Designing a minibinder against transcription elongation factor GreA

The starting design was a 67-residue minibinder that lay against GreA from an Anaerolineales bacterium, touching it with two helices and the loop between them. All structures and binding effects described here were computed, and none was measured in a laboratory.

Target sequence: MDKPSYVTEKGLADLKEKLTHLTEVKRPEVIEQMQNVKADGEWMDNTEFQLFEDELALIDGRIRELQLMLDNAQLIEPGNEANIVEIGETVVVRTEEGEIERYTIVGVAEADPSAGFISNESPLAQALLNHKIGEDVVVKAPAGELRFRIVAIT

Starting binder: SSEAERQRTFRALLRPILSSPVPLEPAEGPPSWAEQLDFFAEQGENPRLPESLRAALRAFVERERRQ

Predicted starting complex, target first:
Amino acid sequence: MDKPSYVTEKGLADLKEKLTHLTEVKRPEVIEQMQNVKADGEWMDNTEFQLFEDELALIDGRIRELQLMLDNAQLIEPGNEANIVEIGETVVVRTEEGEIERYTIVGVAEADPSAGFISNESPLAQALLNHKIGEDVVVKAPAGELRFRIVAIT
Amino acid sequence: SSEAERQRTFRALLRPILSSPVPLEPAEGPPSWAEQLDFFAEQGENPRLPESLRAALRAFVERERRQ
Repeated sequence: MDKPSYVTEKGLADLKEKLTHLTEVKRPEVIEQMQNVKADGEWMDNTEFQLFEDELALIDGRIRELQLMLDNAQLIEPGNEANIVEIGETVVVRTEEGEIERYTIVGVAEADPSAGFISNESPLAQALLNHKIGEDVVVKAPAGELRFRIVAIT
Repeated sequence: SSEAERQRTFRALLRPILSSPVPLEPAEGPPSWAEQLDFFAEQGENPRLPESLRAALRAFVERERRQ
């Protein structure tokens, strides 16, 4: 059963902006780089071409993920209880760099940060918990601060 | 551009550190780059972090200190 992705209008715009950037800017850039390498005629020993192929695959995966979120998006108004970050939910954030990241908040035993499953005890999860869609949150660390905007909860 | 790329990489490595249940103390002021690298070096020895992240932190610190 597909769950709807609850988003605000601003969160929806953030997701669309990232999707547009990937499809209209990043993907064409990588394709052009691949064509330039092929045109130089060094295809037989071309580690650079393989790296671009890997990057293209990652971009395509991110495009598919964003498209699915947008296809299942359901607008909600700020202040609805369903728009508060709780344990067991997947939170979509926008980073300072404009990247879209997903974190699922779970208990310590289920944590797998490389797959996006973060412990409710982690500093990142603690900064997100009990905040609402649309809020900017700050995670403080000895090396400085990371800032995120909560764009969706699913 | 080179500085922006360094900061982008720094923040990309910092995010998984903050995703783990690692005790952290807030900075009292803006840390110097040397202090930021020292923190990464320290976390590169933190057994609570995955080995792949520790290796990436050590490699980043080694590269930055060589420059």

On the binder's first helix, R11 formed salt bridges with target E96 and E97, and R15 with E97. Binder L14 and L18 met a nonpolar surface that included target L146, and the backbone of L18 hydrogen-bonded to that of target L124. Binder L24, A27, P31, Q36 and F39 gathered around the target loop bearing P142 and A143.

1. F39N replaced a phenylalanine in the binder's second helix that rested against target P142 and A143. The variant's predicted affinity came out behind that of the starting design. It could not be placed reliably on the target, perhaps because a small polar amide covers this nonpolar loop poorly.

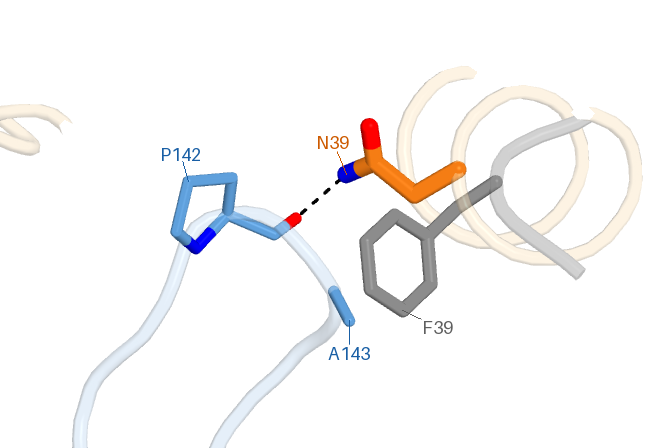
F39N beside target P142 and A143, with the old side chain in gray, the new one in orange and target residues in blue. In every panel, a dashed line is a polar contact in that particular model; a bond that most other predictions lack is treated as absent in the text.

2. L14F enlarged a first-helix leucine that contacted target L146. Predicted binding was about level with the best design so far. The ring kept L146 and reached target A141, A143 and G144, but binder L18 lost A141, so the gain and loss may have offset each other.

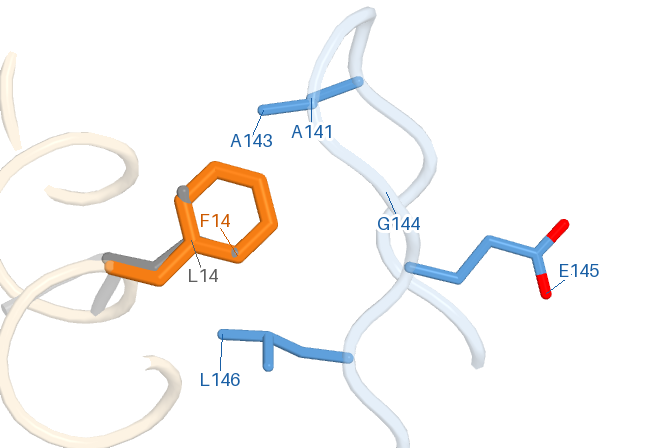
L14F with target A141, A143, G144, E145 and L146.

3. P21A changed a proline in the binder's loop that grazed target E121 and S122. With this mutation, the binder was predicted to bind more tightly, and P21A was carried forward. Alanine added only a faint contact with target S119, which hardly explains the gain. Removing proline's backbone constraint may have let the loop settle better.

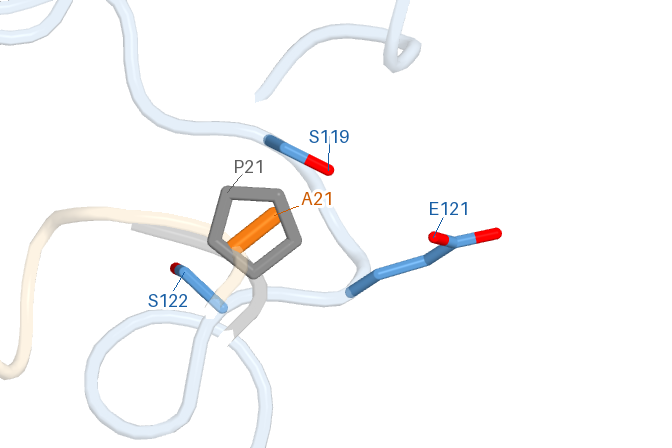
P21A with target S119, E121 and S122.

4. V22I lengthened a binder loop residue that brushed target P123. The prediction was that the target would be held about as tightly as by the best design so far, and valine stayed. Isoleucine made the same glancing contact, so its extra carbon apparently found little to do.

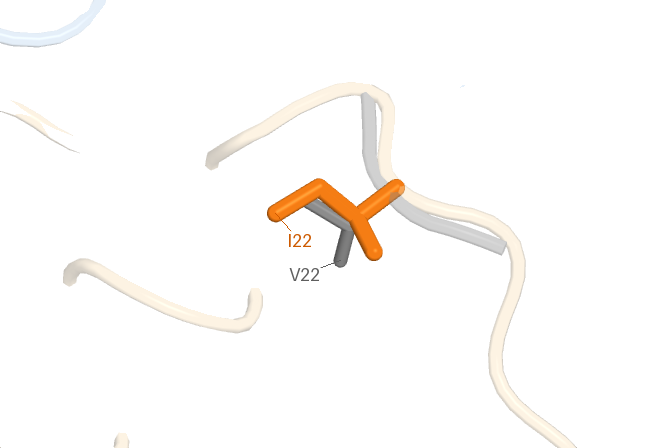
V22I, with no target residue close enough to be drawn.

5. E25W put tryptophan in place of a binder loop glutamate at the fringe of target P142. Its computed affinity fell behind that of the best design so far. No dependable binding arrangement emerged, and the glutamate's slight contact offers little explanation.

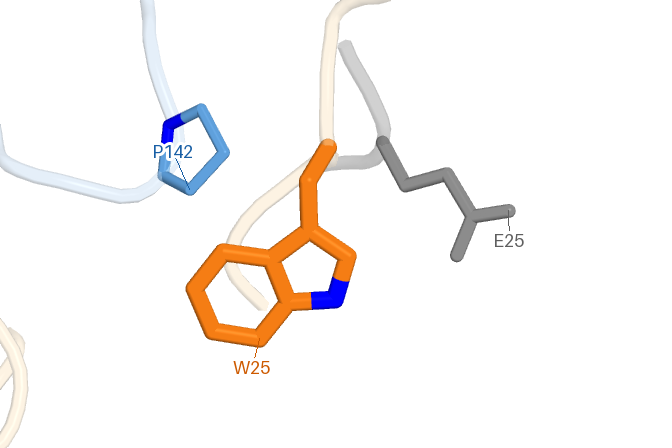
E25W laid onto the earlier design's pose, with target P142.

6. E25F tried a smaller aromatic in place of the same glutamate near target P142. Predicted binding went down, and the binder's placement was again uncertain. Both results suggest that this position suits a charged, water-friendly side chain better than a large nonpolar ring.

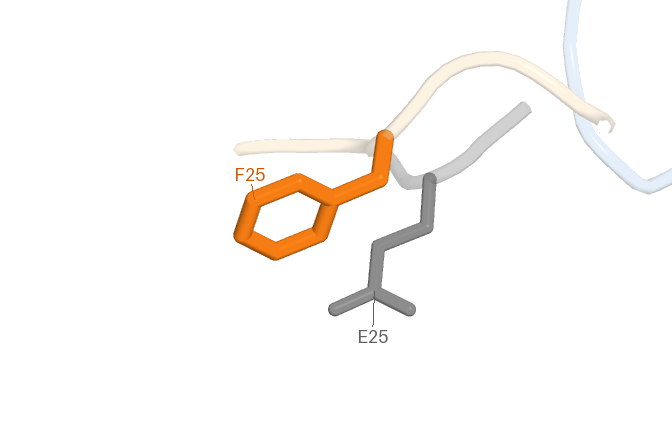
E25F, with no target residue near enough to be shown.

7. A21T altered the newly adopted alanine, which lightly touched target S119, E121 and S122. The modelled binder appeared to bind about as tightly as before, so alanine remained. Threonine skimmed target E121, S122 and P123, apparently just trading one marginal contact for another.

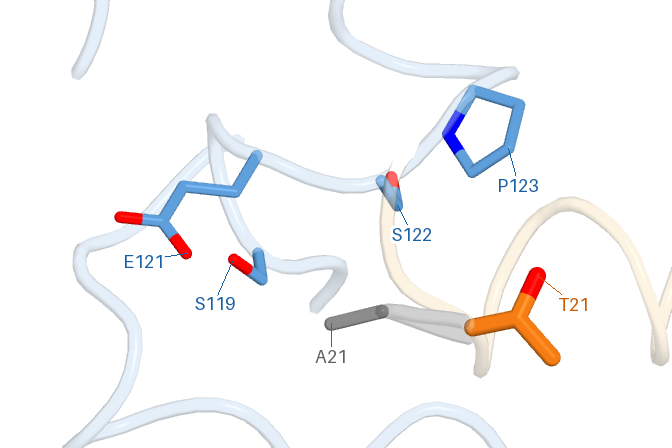
A21T with target S119, E121, S122 and P123.

8. A21L placed leucine at that same alanine, beside target S119, E121 and S122. The target was predicted to be held more weakly than by the best design so far. Leucine made no lasting contact with it. This polar stretch seems to accept a small neighbor but offer no pocket for a longer, greasy one.

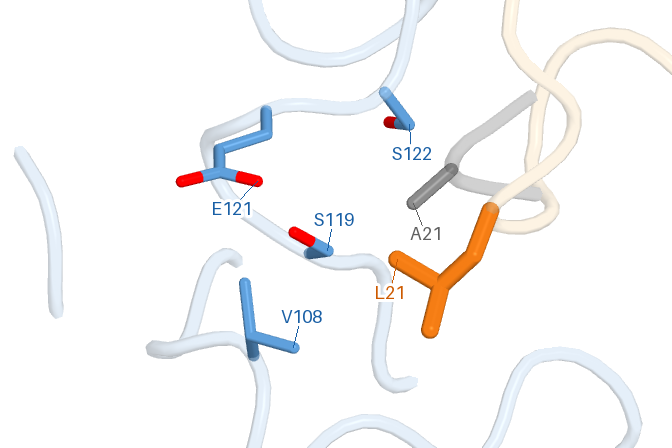
A21L with target V108, S119, E121 and S122.

9. F39H exchanged the binder phenylalanine lying against target P142 and A143 for histidine. Its predicted affinity trailed that of the best design so far, and the complex could not be modelled with confidence. A smaller, more polar ring was apparently an inadequate substitute.

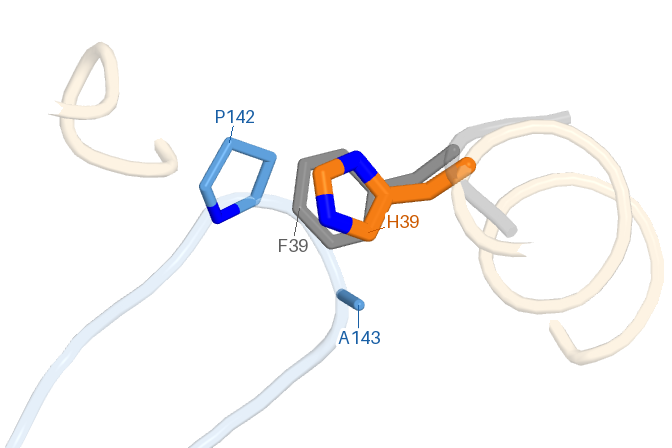
F39H with target P142 and A143.

10. F39M gave the same position over target P142 and A143 a flexible, nonpolar side chain. Computed binding dropped, with no trustworthy pose. Nonpolar character alone therefore seemed insufficient, and phenylalanine's broad, rigid face may matter against the target proline.

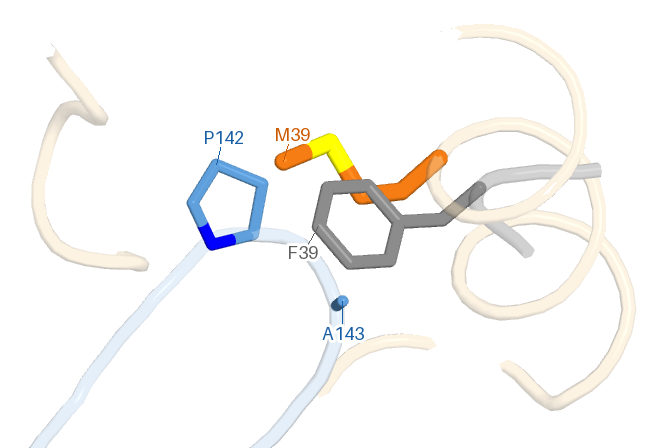
F39M with target P142 and A143.

11. F39D introduced aspartate where the phenylalanine met target P142 and A143. The binder was predicted to bind far less tightly, and its position was unresolved. This was the largest loss at the site, plausibly because it both removed the ring and put a charge against a nonpolar surface.

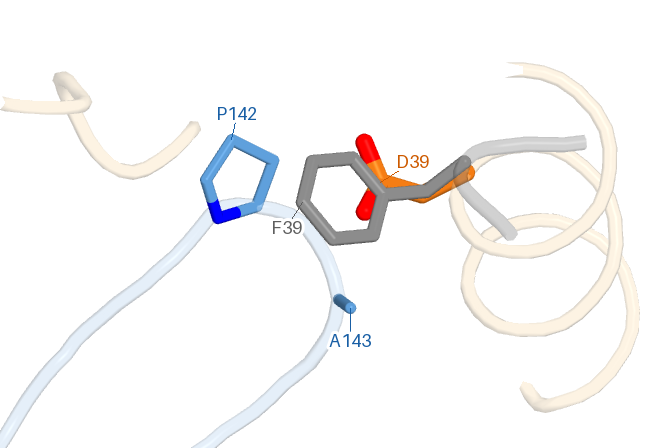
F39D with target P142 and A143.

12. S19Y enlarged a first-helix serine that lay lightly against target Y103, P113, I118, S122 and L124. The predicted hold on the target was much weaker than that of the best design so far. No reliable pose was found. With so many neighbors, the serine probably occupied a space too tight for tyrosine.

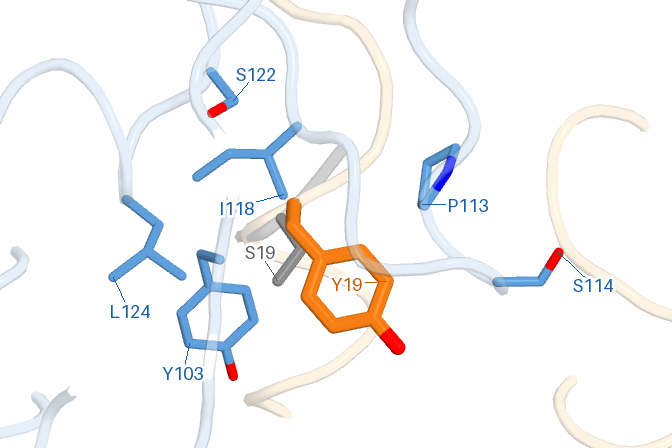
S19Y with target Y103, P113, S114, I118, S122 and L124.

13. R15P replaced a first-helix arginine that formed a salt bridge with target E97 and lay along T95, L146 and F148. Predicted affinity came out behind that of the best design so far. Proline kept only L146, and binder R8 lost target E97, although binder F10 gained target G144. Losing the charge pair and the long side chain probably hurt, and proline can also distort a helix.

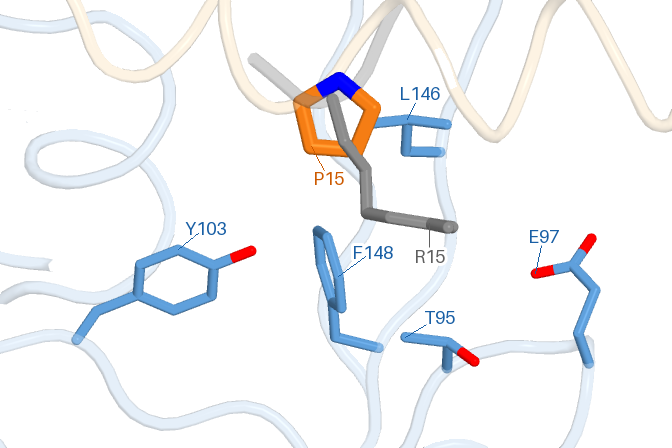
R15P with target T95, E97, Y103, L146 and F148.

14. R15H substituted histidine for that arginine, with its salt bridge to target E97 and contacts with T95, L146 and F148. Predicted binding fell sharply, and the binder had no well-defined placement. Histidine is shorter and mostly uncharged, so it probably could not replace the salt bridge. Why it fared worse than proline is unclear.

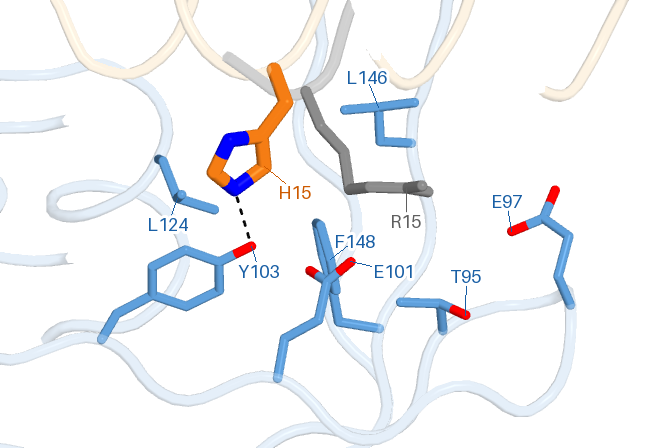
R15H with target T95, E97, E101, Y103, L124, L146 and F148.

15. L14M swapped the binder leucine touching target L146 for methionine. The binder appeared in the model to bind about as tightly as the best design so far, and leucine was retained. Methionine kept L146 and gained target A141 while binder L18 lost it, a handover like the one seen with phenylalanine.

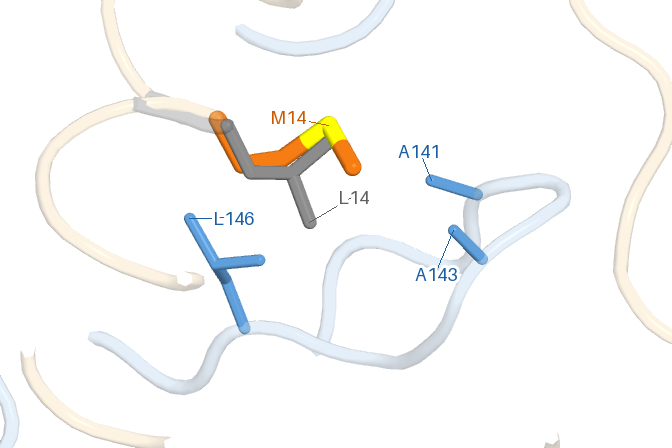
L14M with target A141, A143 and L146.

16. L18V shortened a first-helix leucine that contacted target P123, V139, A141 and L146 and shared a backbone hydrogen bond with L124. The target was predicted to be held more tightly, and L18V joined P21A in the best design so far. Valine kept the hydrogen bond and V139 but gave up the other contacts. Those losses do not explain the gain, though a compact side chain may have let the helix seat more comfortably.

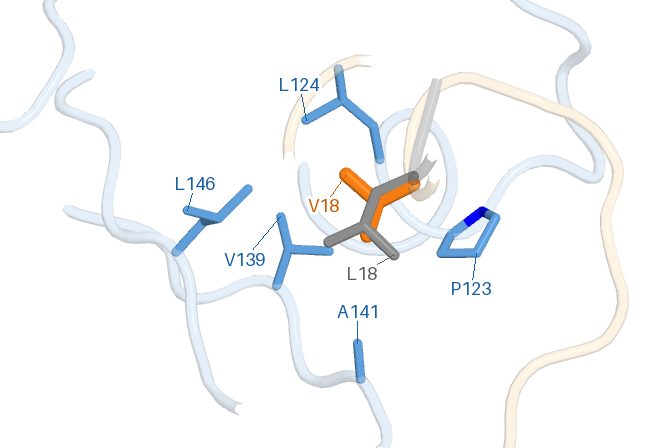
L18V with target P123, L124, V139, A141 and L146.

17. L14V made the same shortening at the binder leucine resting on target L146. Its computed affinity came out behind that of the best design so far. Valine still touched L146, and binder F10, R11 and V18 gained contacts with target G144, E96 and P123, respectively. The contacts do not account for the loss, but valine's shorter reach or lower preference for helices might.

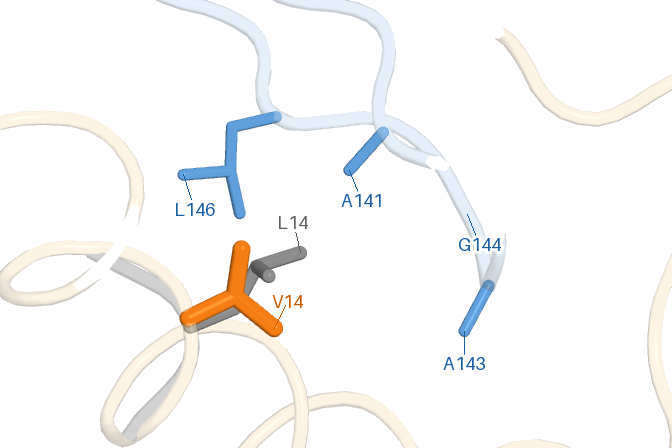
L14V with target A141, A143, G144 and L146.

18. S19F put phenylalanine at the binder serine bordered by target Y103, P113, I118, S122 and L124. Predicted binding was far below that of the best design so far, with no credible pose. Tyrosine had behaved alike, which points to the ring's bulk, rather than its hydroxyl, as the likely problem.

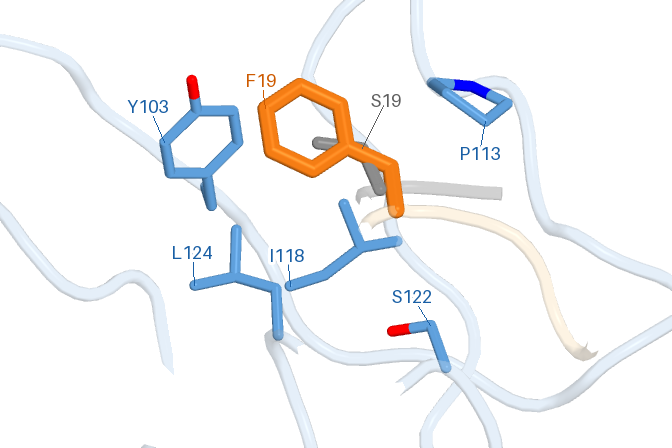
S19F with target Y103, P113, I118, S122 and L124.

19. S20Y changed a binder loop serine that made glancing contact with target P113, S122 and P123. The binder was predicted to bind more tightly, and the mutation was kept. Tyrosine settled against P113, while binder F10, R11 and L14 gained contacts with target G144, E96 and A141, respectively. An aromatic face against a proline ring is a favorable pairing and probably contributed.

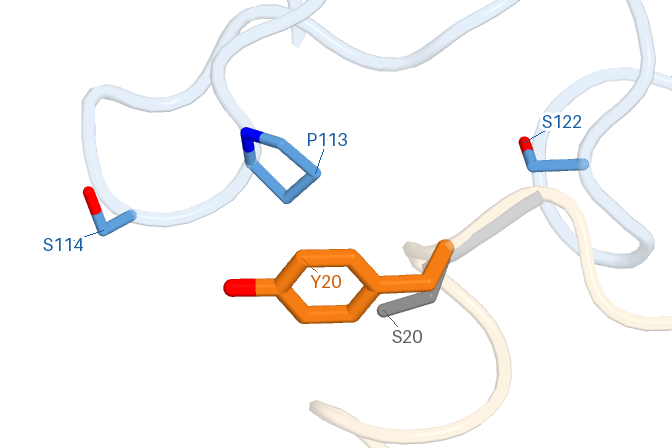
S20Y with target P113, S114 and S122.

The best design overall combined P21A, L18V and S20Y. Its predicted binding was far better than that of the start, and its interface was modelled with confidence.

Final binder: SSEAERQRTFRALLRPIVSYAVPLEPAEGPPSWAEQLDFFAEQGENPRLPESLRAALRAFVERERRQ

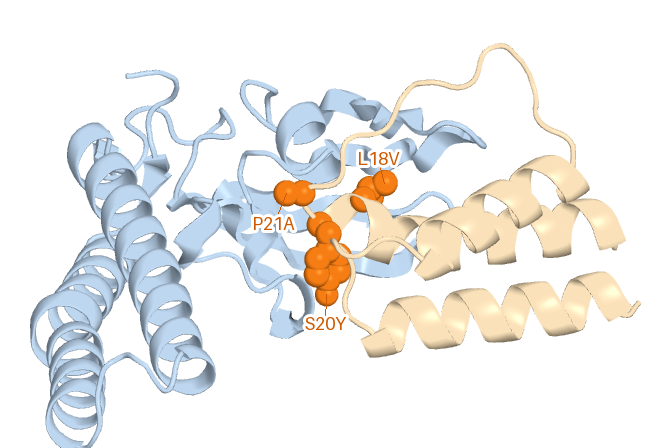
The final complex, with the target in pale blue, the binder in pale orange and the side chains that differ from the start as orange spheres.

For this target, the predictions favor arginine at binder position 15, pairing with target E97 and lying across L146 and F148, and phenylalanine at 39, against target P142 and A143. Between the two leucine sites of the first helix the preferences differed: position 14 accepted leucine, methionine or phenylalanine against target L146, whereas 18 did better with compact valine beside target V139. In the binder's loop, the predictions favor tyrosine at 20 against target P113 and alanine or threonine at 21, with valine or isoleucine serving equally at 22.

The final interface also included the salt bridges of binder R11 to target E96 and E97, and hydrogen bonds from binder A27 and Q36 to the backbone of target A141 and A143, although no trial tested those positions. The predictions argue against aromatic rings at binder positions 19 and 25, proline or leucine at 21, valine at 14, and giving up either R15 or F39.